The target is HigA, an addiction module antidote protein from Enterobacteriaceae: MKVNELAELLHIHRNSVSTLINNNRKLTTEMAFRLAKVFDTTVDFWLNLQAAVDLWEVENNMRTQEELGRIETVAEYLARREERAKKVA

The starting design is a 92-residue minibinder: SNKYIALALHESAIEYLEALEEGRPESESALRSPRILLAFAEAVRAKRNGSSELSEEAEEAIEDLIEMASEKYGVPEEEAREQFEEAVEEAL

In silico complex, binder last:
């Protein structure tokens, strides 16, 4: 099957591609529905592909991982707040 | 888990759409993405029908997908192959 034959099945034109993938090479939810229809798969499959990419990008972004390492959990915050309260009492 | 195959299939879908946007014909030999997507769809259909038989073209494209995932993400081909089977199951 050729590139244009698949585009006909998906009901897309080259001018529509930018709305079906965004600036960061992400599949939109609309494209996921079109792919699921053409390939006779669940829509969830295509949505999960995009989620896997999103997770991978965050997991492999060193700047983001450093910032996440500085965020404390609620439990850590409450423990720190409790220790401060003991010093005042 | 089908993490690396999911990443590779996503890349194949994006490359196809970018080639369409740019007007690149499939006759240019570097374009594997339509074949990989079609092979994946054939595998899902075969599994749904209780068959393990795939066309020679689909088998070749699936091996290309496994190699691409293995090379790009540094995973053993046997792990990528297991993930392909999991991706097919998820798509049913």
């Amino acid at each position: 099957m050729k590139v244009n034959e698949l585009a006909e099945l998906l009901h897309i034109h080259r001018n529509s591609v930018s709305t079906l993938i965004n600036n960061n090479r992400k599949l939109t939810t609309e494209m996921a529905f079109r792919l699921a229809k053409v390939f006779d798969t669940t829509v969830d499959f295509w949505l999960n592909l995009q989620a896997a990419v999103d997770l991978w990008e965050v997991e492999n972004n060193m700047r983001t991982q450093e910032e996440l390492g500085r965020i404390e959990t609620v439990a850590e915050y409450l423990a720190r707040r409790e220790e401060r309260a003991k010093k005042v009492a | 888990s089908n993490k690396y195959i999911a990443l590779a299939l996503h890349e194949s879908a994006i490359e196809y759409l970018e080639a369409l946007e740019e007007g690149r014909p499939e006759s240019e030999s570097a374009l594997r993405s339509p074949r990989i997507l079609l092979a994946f769809a054939e595998a899902v259909r075969a599994k749904r029908n209780g068959s393990s038989e795939l066309s020679e073209e689909a088998e070749e494209a699936i091996e290309d997908l496994i190699e691409m995932a293995s090379e790009k993400y540094g995973v053993p081909e046997e792990e990528a192959r297991e993930q392909f089977e999991e991706a097919v199951e998820e798509a049913l």

The binder's first helix lies along a largely hydrophobic stretch of the target, from W56 and V53 past L27 and I21 to V3, with salt bridges to target E59 and R25. Its second and fourth helices meet the target around F39 and F45. All structures and binding effects described here are computed predictions, not measurements.

Q: For binding to the target, is E90A an upgrade or a downgrade?

A: Neither; it is predicted to be a sideways move. Binder E90, in the fourth helix, only grazes target T42 and F45, and alanine does the same. The acidic side chain seems to contribute little. The starting design remains the current lead.

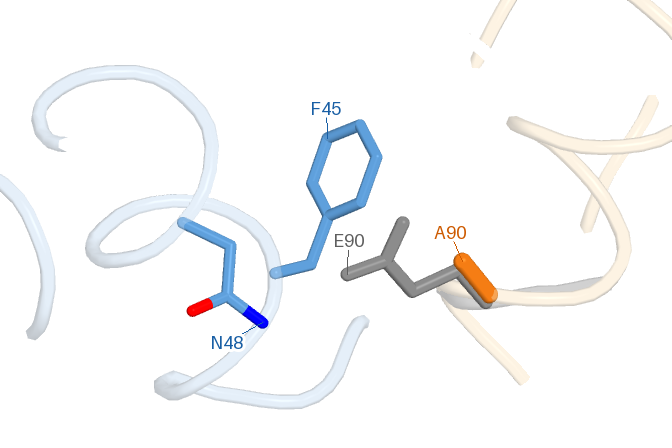
E90A near target F45 and N48, with the old side chain in gray, the new one in orange and target residues in blue. Throughout, dashed lines are the polar contacts of just the one model drawn; the text counts only contacts that most of the models share.

Q: Does L9E raise binding?

A: It doesn't; it lowers predicted binding sharply. Binder L9, in the first helix, lightly touches target F45 and L49, as does the glutamate. Elsewhere, binder Y4 leaves target W56, and binder A91 loses its backbone hydrogen bond to target T42. A charge beside these nonpolar residues is probably costly and may unsettle the helix.

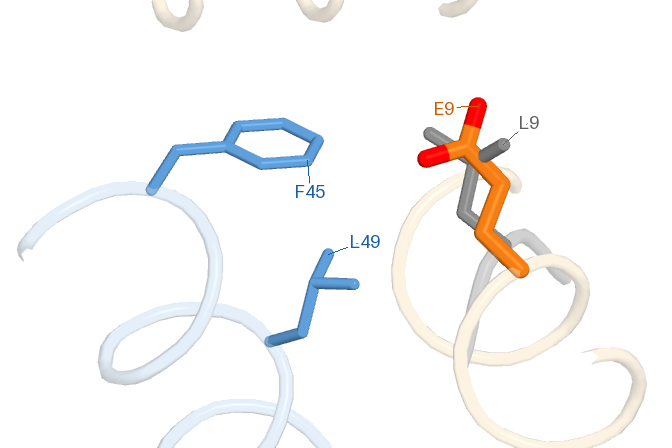
L9E beside target F45 and L49.

Q: Is L9F predicted to improve on the current lead?

A: No, it is a large step backward. Leucine's light contact with target F45 and L49 gives way to a complex too uncertain to interpret. Since glutamate also fares badly, the position may need both a nonpolar side chain and something close to leucine's size and shape. L9 stays.

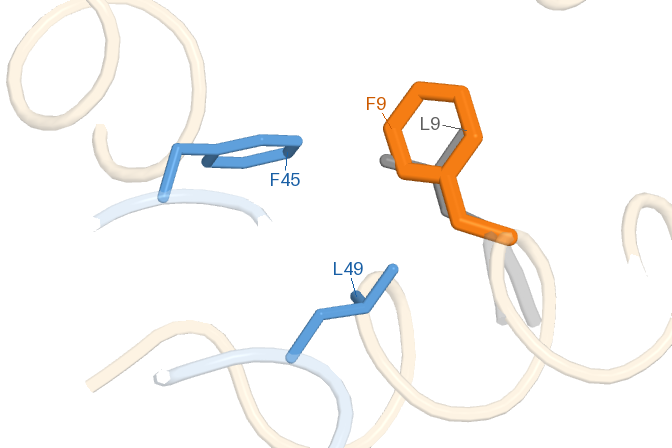
L9F with target F45 and L49.

Q: What is the expected outcome of E26D?

A: Likely comparable to the current lead. Binder E26 sits in a loop and rests against target V3. Aspartate keeps the charge but is shorter, and makes no lasting contact with the target. That peripheral touch appears dispensable, and the lead is unchanged.

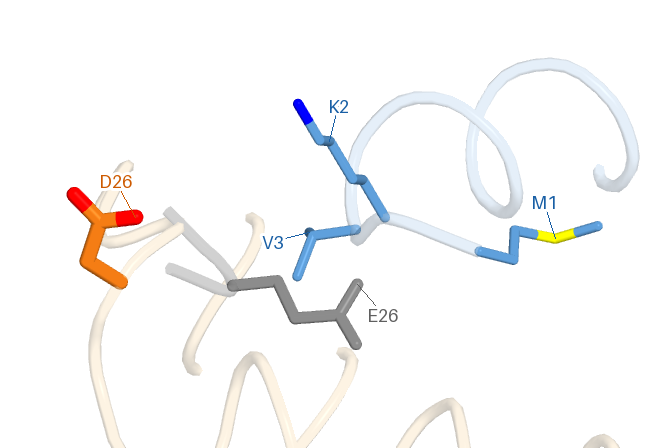
E26D near target M1, K2 and V3.

Q: What would you expect from A87M?

A: Expect roughly unchanged binding. In the fourth helix, binder A87 hardly reaches target F45, whereas methionine settles against it, and binder L9 closes on target F45, W46 and L49. However, binder Y16 and L20 lose target V3, and L20 also loses target R14. Gains in one area may offset losses in another. The swap is not kept.

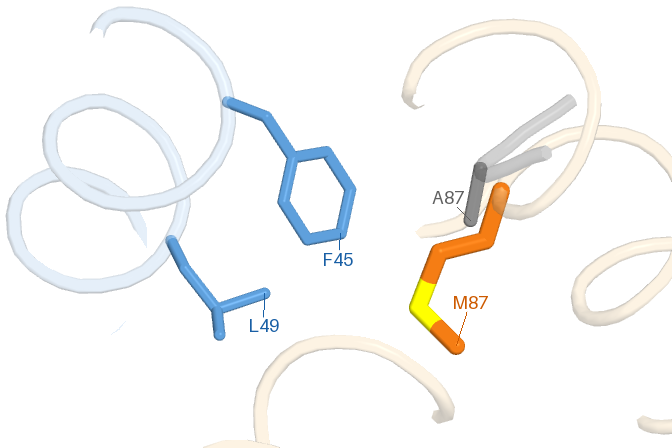
A87M beside target F45 and L49.

Q: Is L7I an upgrade or a downgrade?

A: A predicted downgrade. Leucine and isoleucine at this first-helix position both lie against target V53 and W56. With isoleucine, though, binder Y4 and Y73 lose W56, while binder P34 picks up target V3. Isoleucine branches closer to the backbone, which may disturb how its neighbors fit around the tryptophan. L7 stays.

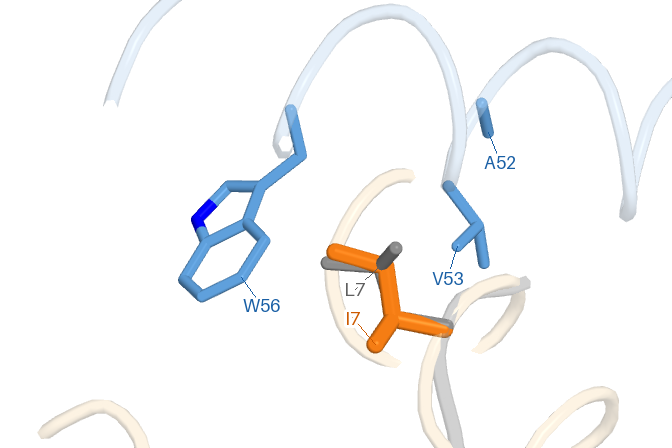
L7I with target A52, V53 and W56.

Q: Does E21A+E26D raise binding?

A: It doesn't; predicted binding is flat. At binder position 21, late in the first helix, alanine preserves the contact with target V17 and the hydrogen bond to target R14, which uses the binder's backbone and needs no glutamate. D26 again lets go of target V3. Binder A91 also loses target T41 and its hydrogen bond to T42, with no evident net cost. Neither swap is kept.

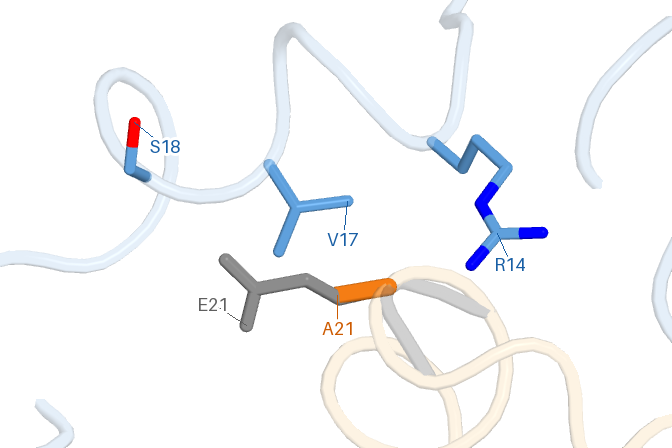
E21A beside target R14, V17 and S18.

Q: Is E21W predicted to improve on the current lead?

A: No, the two are roughly equal. Tryptophan retains the backbone bond to target R14 and the contact with V17, and extends to S18, while binder I14 loses target I21. Small, acidic and aromatic side chains all perform similarly, suggesting that position 21 contributes mostly through its backbone. The starting design still leads.

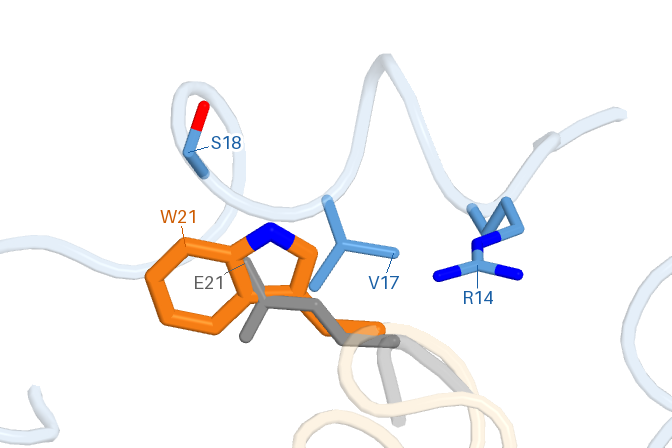
E21W beside target R14, V17 and S18.

Q: What is the expected outcome of P34F?

A: Likely improved over the current lead. Binder P34, in the second helix, only skims target M1 and V3. Phenylalanine lies against target M1, K2, V3 and L6, and binder P25 also reaches V3. The broad ring plausibly covers nonpolar surface that proline leaves open, outweighing binder L20's loss of target V3, R14 and V17. This design becomes the current lead.

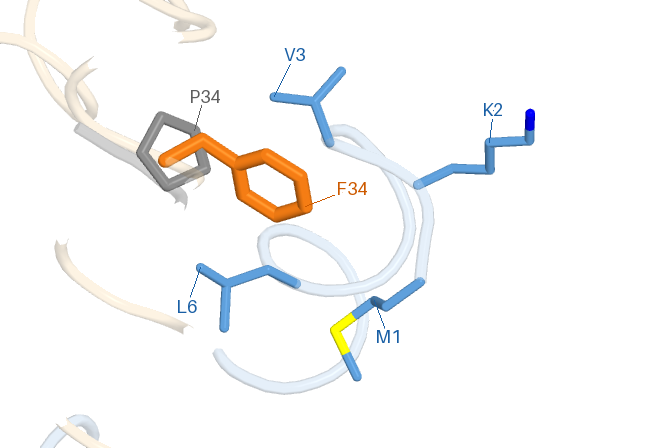
P34F with target M1, K2, V3 and L6.

Q: What would you expect from adding K3R?

A: Expect about the same binding. In the current lead, binder K3, at the start of the first helix, has no persistent hold on the target. Arginine lies against target W56 and forms a salt bridge with E59. These contacts suit a long, positive side chain, but bring no clear gain, perhaps because exposed charges already interact well with water. K3 stays.

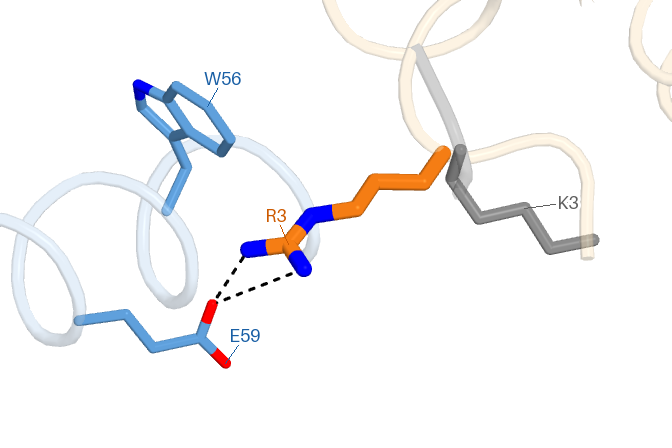
K3R near target W56 and E59.

Q: Is L38M+A87V an upgrade or a downgrade?

A: Neither; the prediction is a sideways move. Methionine at binder position 38, in the second helix, meets target M1 as leucine does, and valine at 87 touches target F45 more fully than alanine. Binder L9 gains target F45 and L49, and binder E21 gains S18, but binder A13 loses target L27 and binder P25 loses V3. As with A87M, extra bulk near F45 comes with no net benefit, and the pair is dropped.

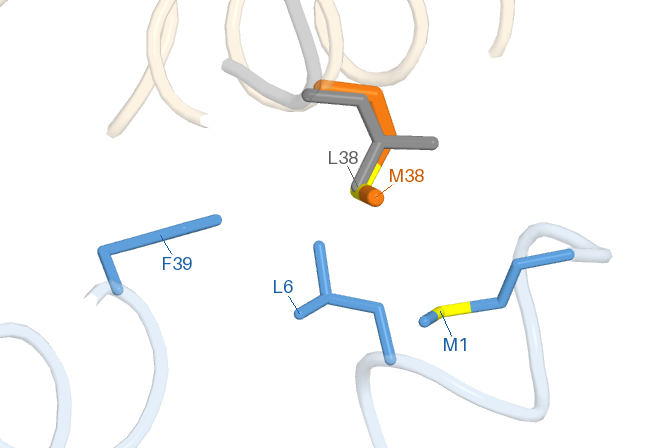
L38M with target M1, L6 and F39.

Q: Does E18T+L37I raise binding?

A: It doesn't; computed binding stays level. In the first helix, threonine replaces binder E18's salt bridge to target R25 with a hydrogen bond, and binder E11 loses its own bridge to R25. In the second, I37 sits more firmly against target F39 than L37 does. Binder L9, L38 and R48 add contact with target L49, F39 and D40, respectively, while binder A13 loses target L27. Closer packing may compensate for the lost charge pairs, but the swaps' effects cannot be separated. Neither is kept.

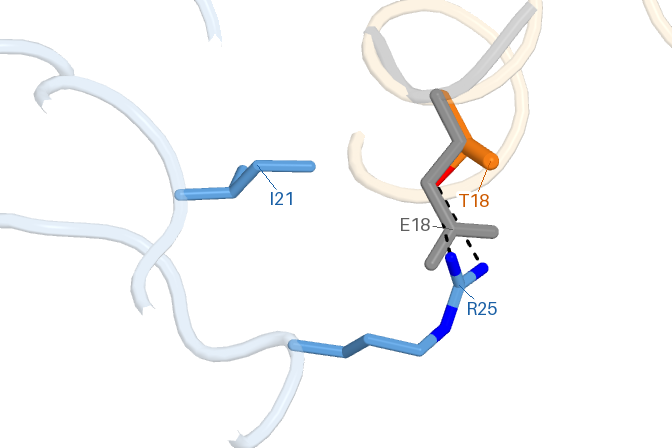
E18T beside target I21 and R25.

Q: Is A91Y predicted to improve on the current lead?

A: No, it is a major step backward. Binder A91, at the end of the fourth helix, nestles against target T41 and F45 and makes a backbone-to-backbone hydrogen bond with T42. Tyrosine touches target F45 and N48, but loses T41 and that bond. E21A+E26D loses the same contacts without penalty, so the ring's bulk probably matters too, perhaps preventing the helix from seating closely. A91 stays.

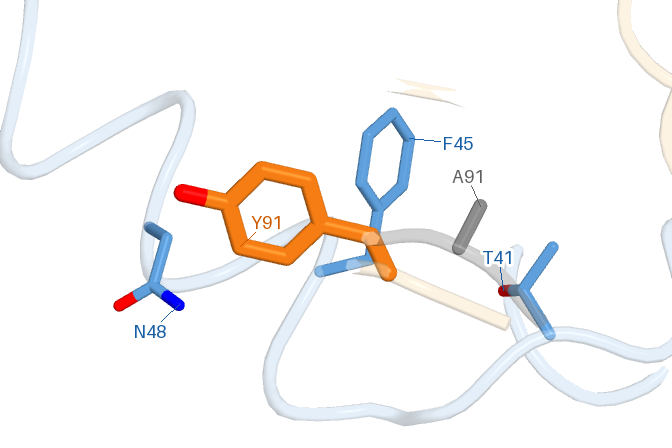
A91Y with target T41, F45 and N48.

Q: What is the expected outcome of H10Y+Y16F?

A: Likely impaired relative to the current lead. Both swaps are in the first helix. Y10 keeps histidine's contacts with target L27, L49, Q50 and V53, including the hydrogen bond to Q50, and adds a bond to L27's backbone. F16 still touches target V3 and L6 but, lacking a hydroxyl, cannot bond to the backbone of target V3 and A7.

Binder L9 and R48 gain contacts, while binder A13, I14 and P25 lose target L27, I21 and V3, respectively. The missing hydroxyl is a plausible cause, though crowding by Y10 could also contribute. Both swaps are dropped.

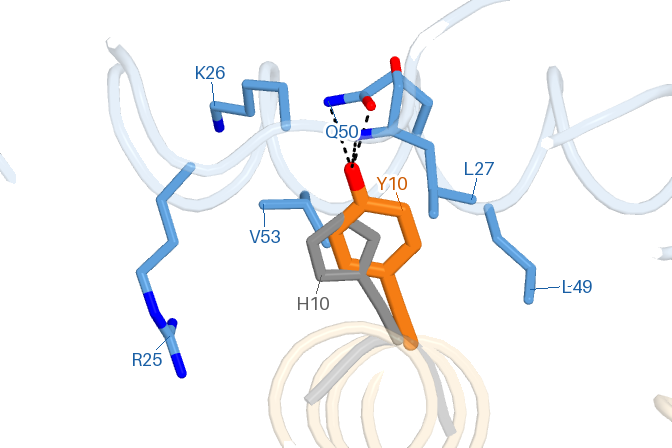
H10Y with target R25, K26, L27, L49, Q50 and V53.

Q: What would you expect from F40Y?

A: Expect weaker binding. Either ring at this second-helix position rests against target F45, and the only contact lost is between binder P25 and target V3. The contacts do not really explain the decline, although a hydroxyl may be unwelcome in these nonpolar surroundings. F40 stays.

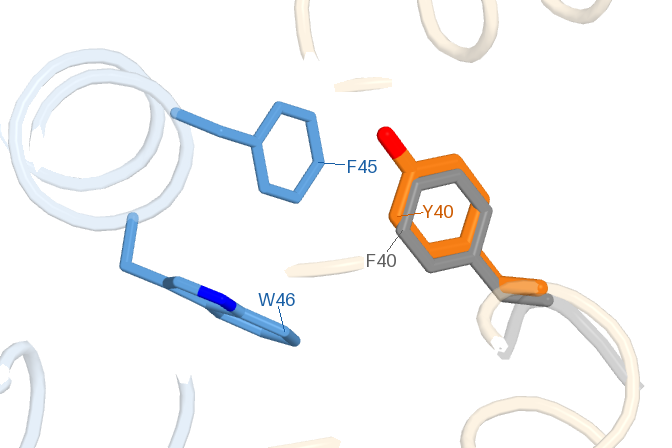
F40Y beside target F45 and W46.

Q: Is A13V+A41G an upgrade or a downgrade?

A: A predicted upgrade. In the first helix, valine keeps alanine's contact with target L27 and also reaches L35. In the second, glycine gives up most of alanine's contact with target F39. Binder F40 gains target W46 and binder A87 gains F45, while binder I14 loses target K26. Valine may fill a hydrophobic gap, and glycine may let its helix settle closer, but neither is tested alone. Both join P34F in the new current lead.

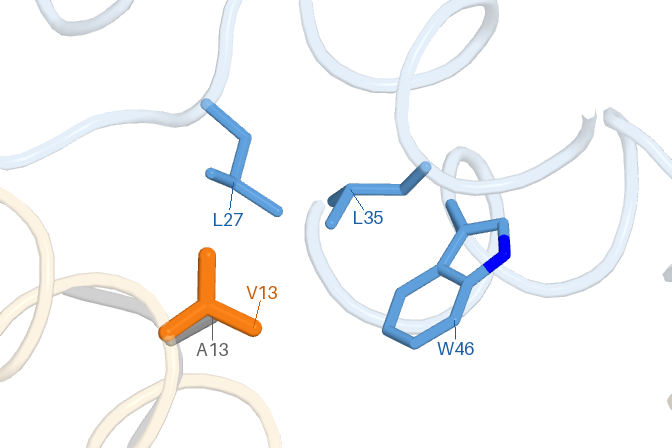
A13V with target L27, L35 and W46.

Q: Does K3R raise binding in this new setting?

A: It doesn't; predicted binding is flat. Here binder K3 already lies against target W56 and forms a salt bridge with E59. Arginine reproduces both interactions, so either positive side chain seems to serve. The lead keeps its lysine.

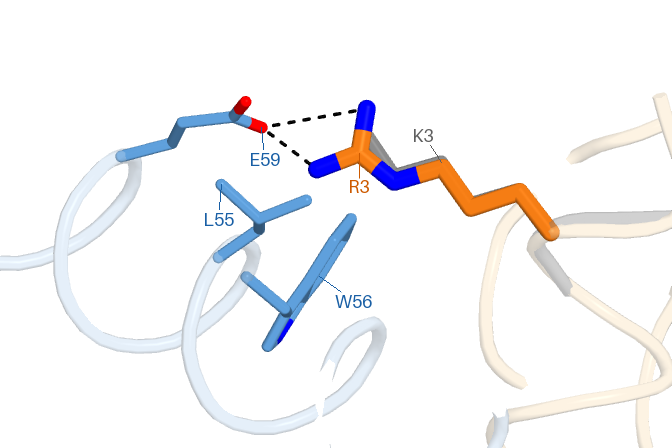
K3R near target L55, W56 and E59.

Q: Is K3R+E90A predicted to improve on the current lead?

A: No, they come out about equal. Binder R3 again matches lysine at target W56 and E59. Binder A90 settles against target F45, which glutamate only grazes, but the added contact brings no clear benefit. This agrees with the neutral results for each swap alone, and neither is kept.

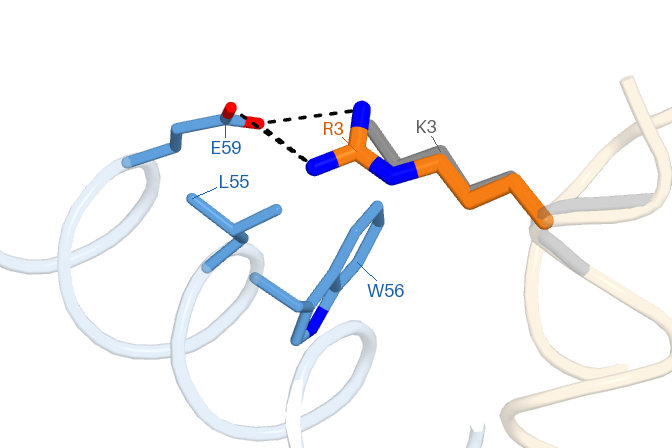
K3R with target L55, W56 and E59.

The best design overall is A13V+P34F+A41G, which has a confidently modelled interface and is predicted to bind better than the start: SNKYIALALHESVIEYLEALEEGRPESESALRSFRILLAFGEAVRAKRNGSSELSEEAEEAIEDLIEMASEKYGVPEEEAREQFEEAVEEAL

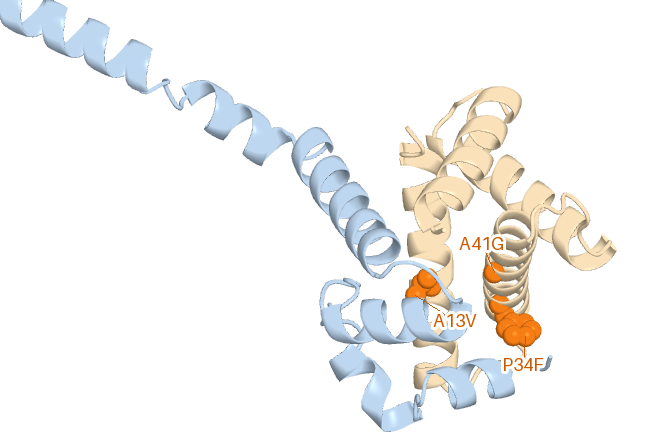
The whole final complex, with the target in pale blue, the binder in pale orange and side chains that differ from the start as orange spheres.

Q: What does this target want from a binder?

A: The predictions favor a closely fitted hydrophobic face on the binder's first helix: L7 against target V53 and W56, and V13, I14 and L17 across target I21, L27, M31 and L35. In the second helix, they favor phenylalanine at 34, covering the target's N-terminal residues, and at 40, against target F45 and W46. P34F is the only swap that improves predicted binding alone; V13 and G41 are supported as a pair.

Polar contacts accompany this face. Binder H10 bonds to target Q50, binder Y16 to the backbone of target V3 and A7, and binder R48 to target D40. Binder E11 and E18 pair with target R25, though those bridges may be replaceable. Lysine or arginine suits position 3, opposite target E59, and positions 21, 26, 87 and 90 tolerate the changes tried.

The predictions argue most strongly for keeping leucine at 9, avoiding an acid or an aromatic ring there, and for keeping 91 small. They also disfavor isoleucine at 7, tyrosine at 40, and H10Y combined with Y16F. Added contact is often not enough: the favored designs appear to cover open nonpolar surface while leaving the close fit around target F45 and W56 intact.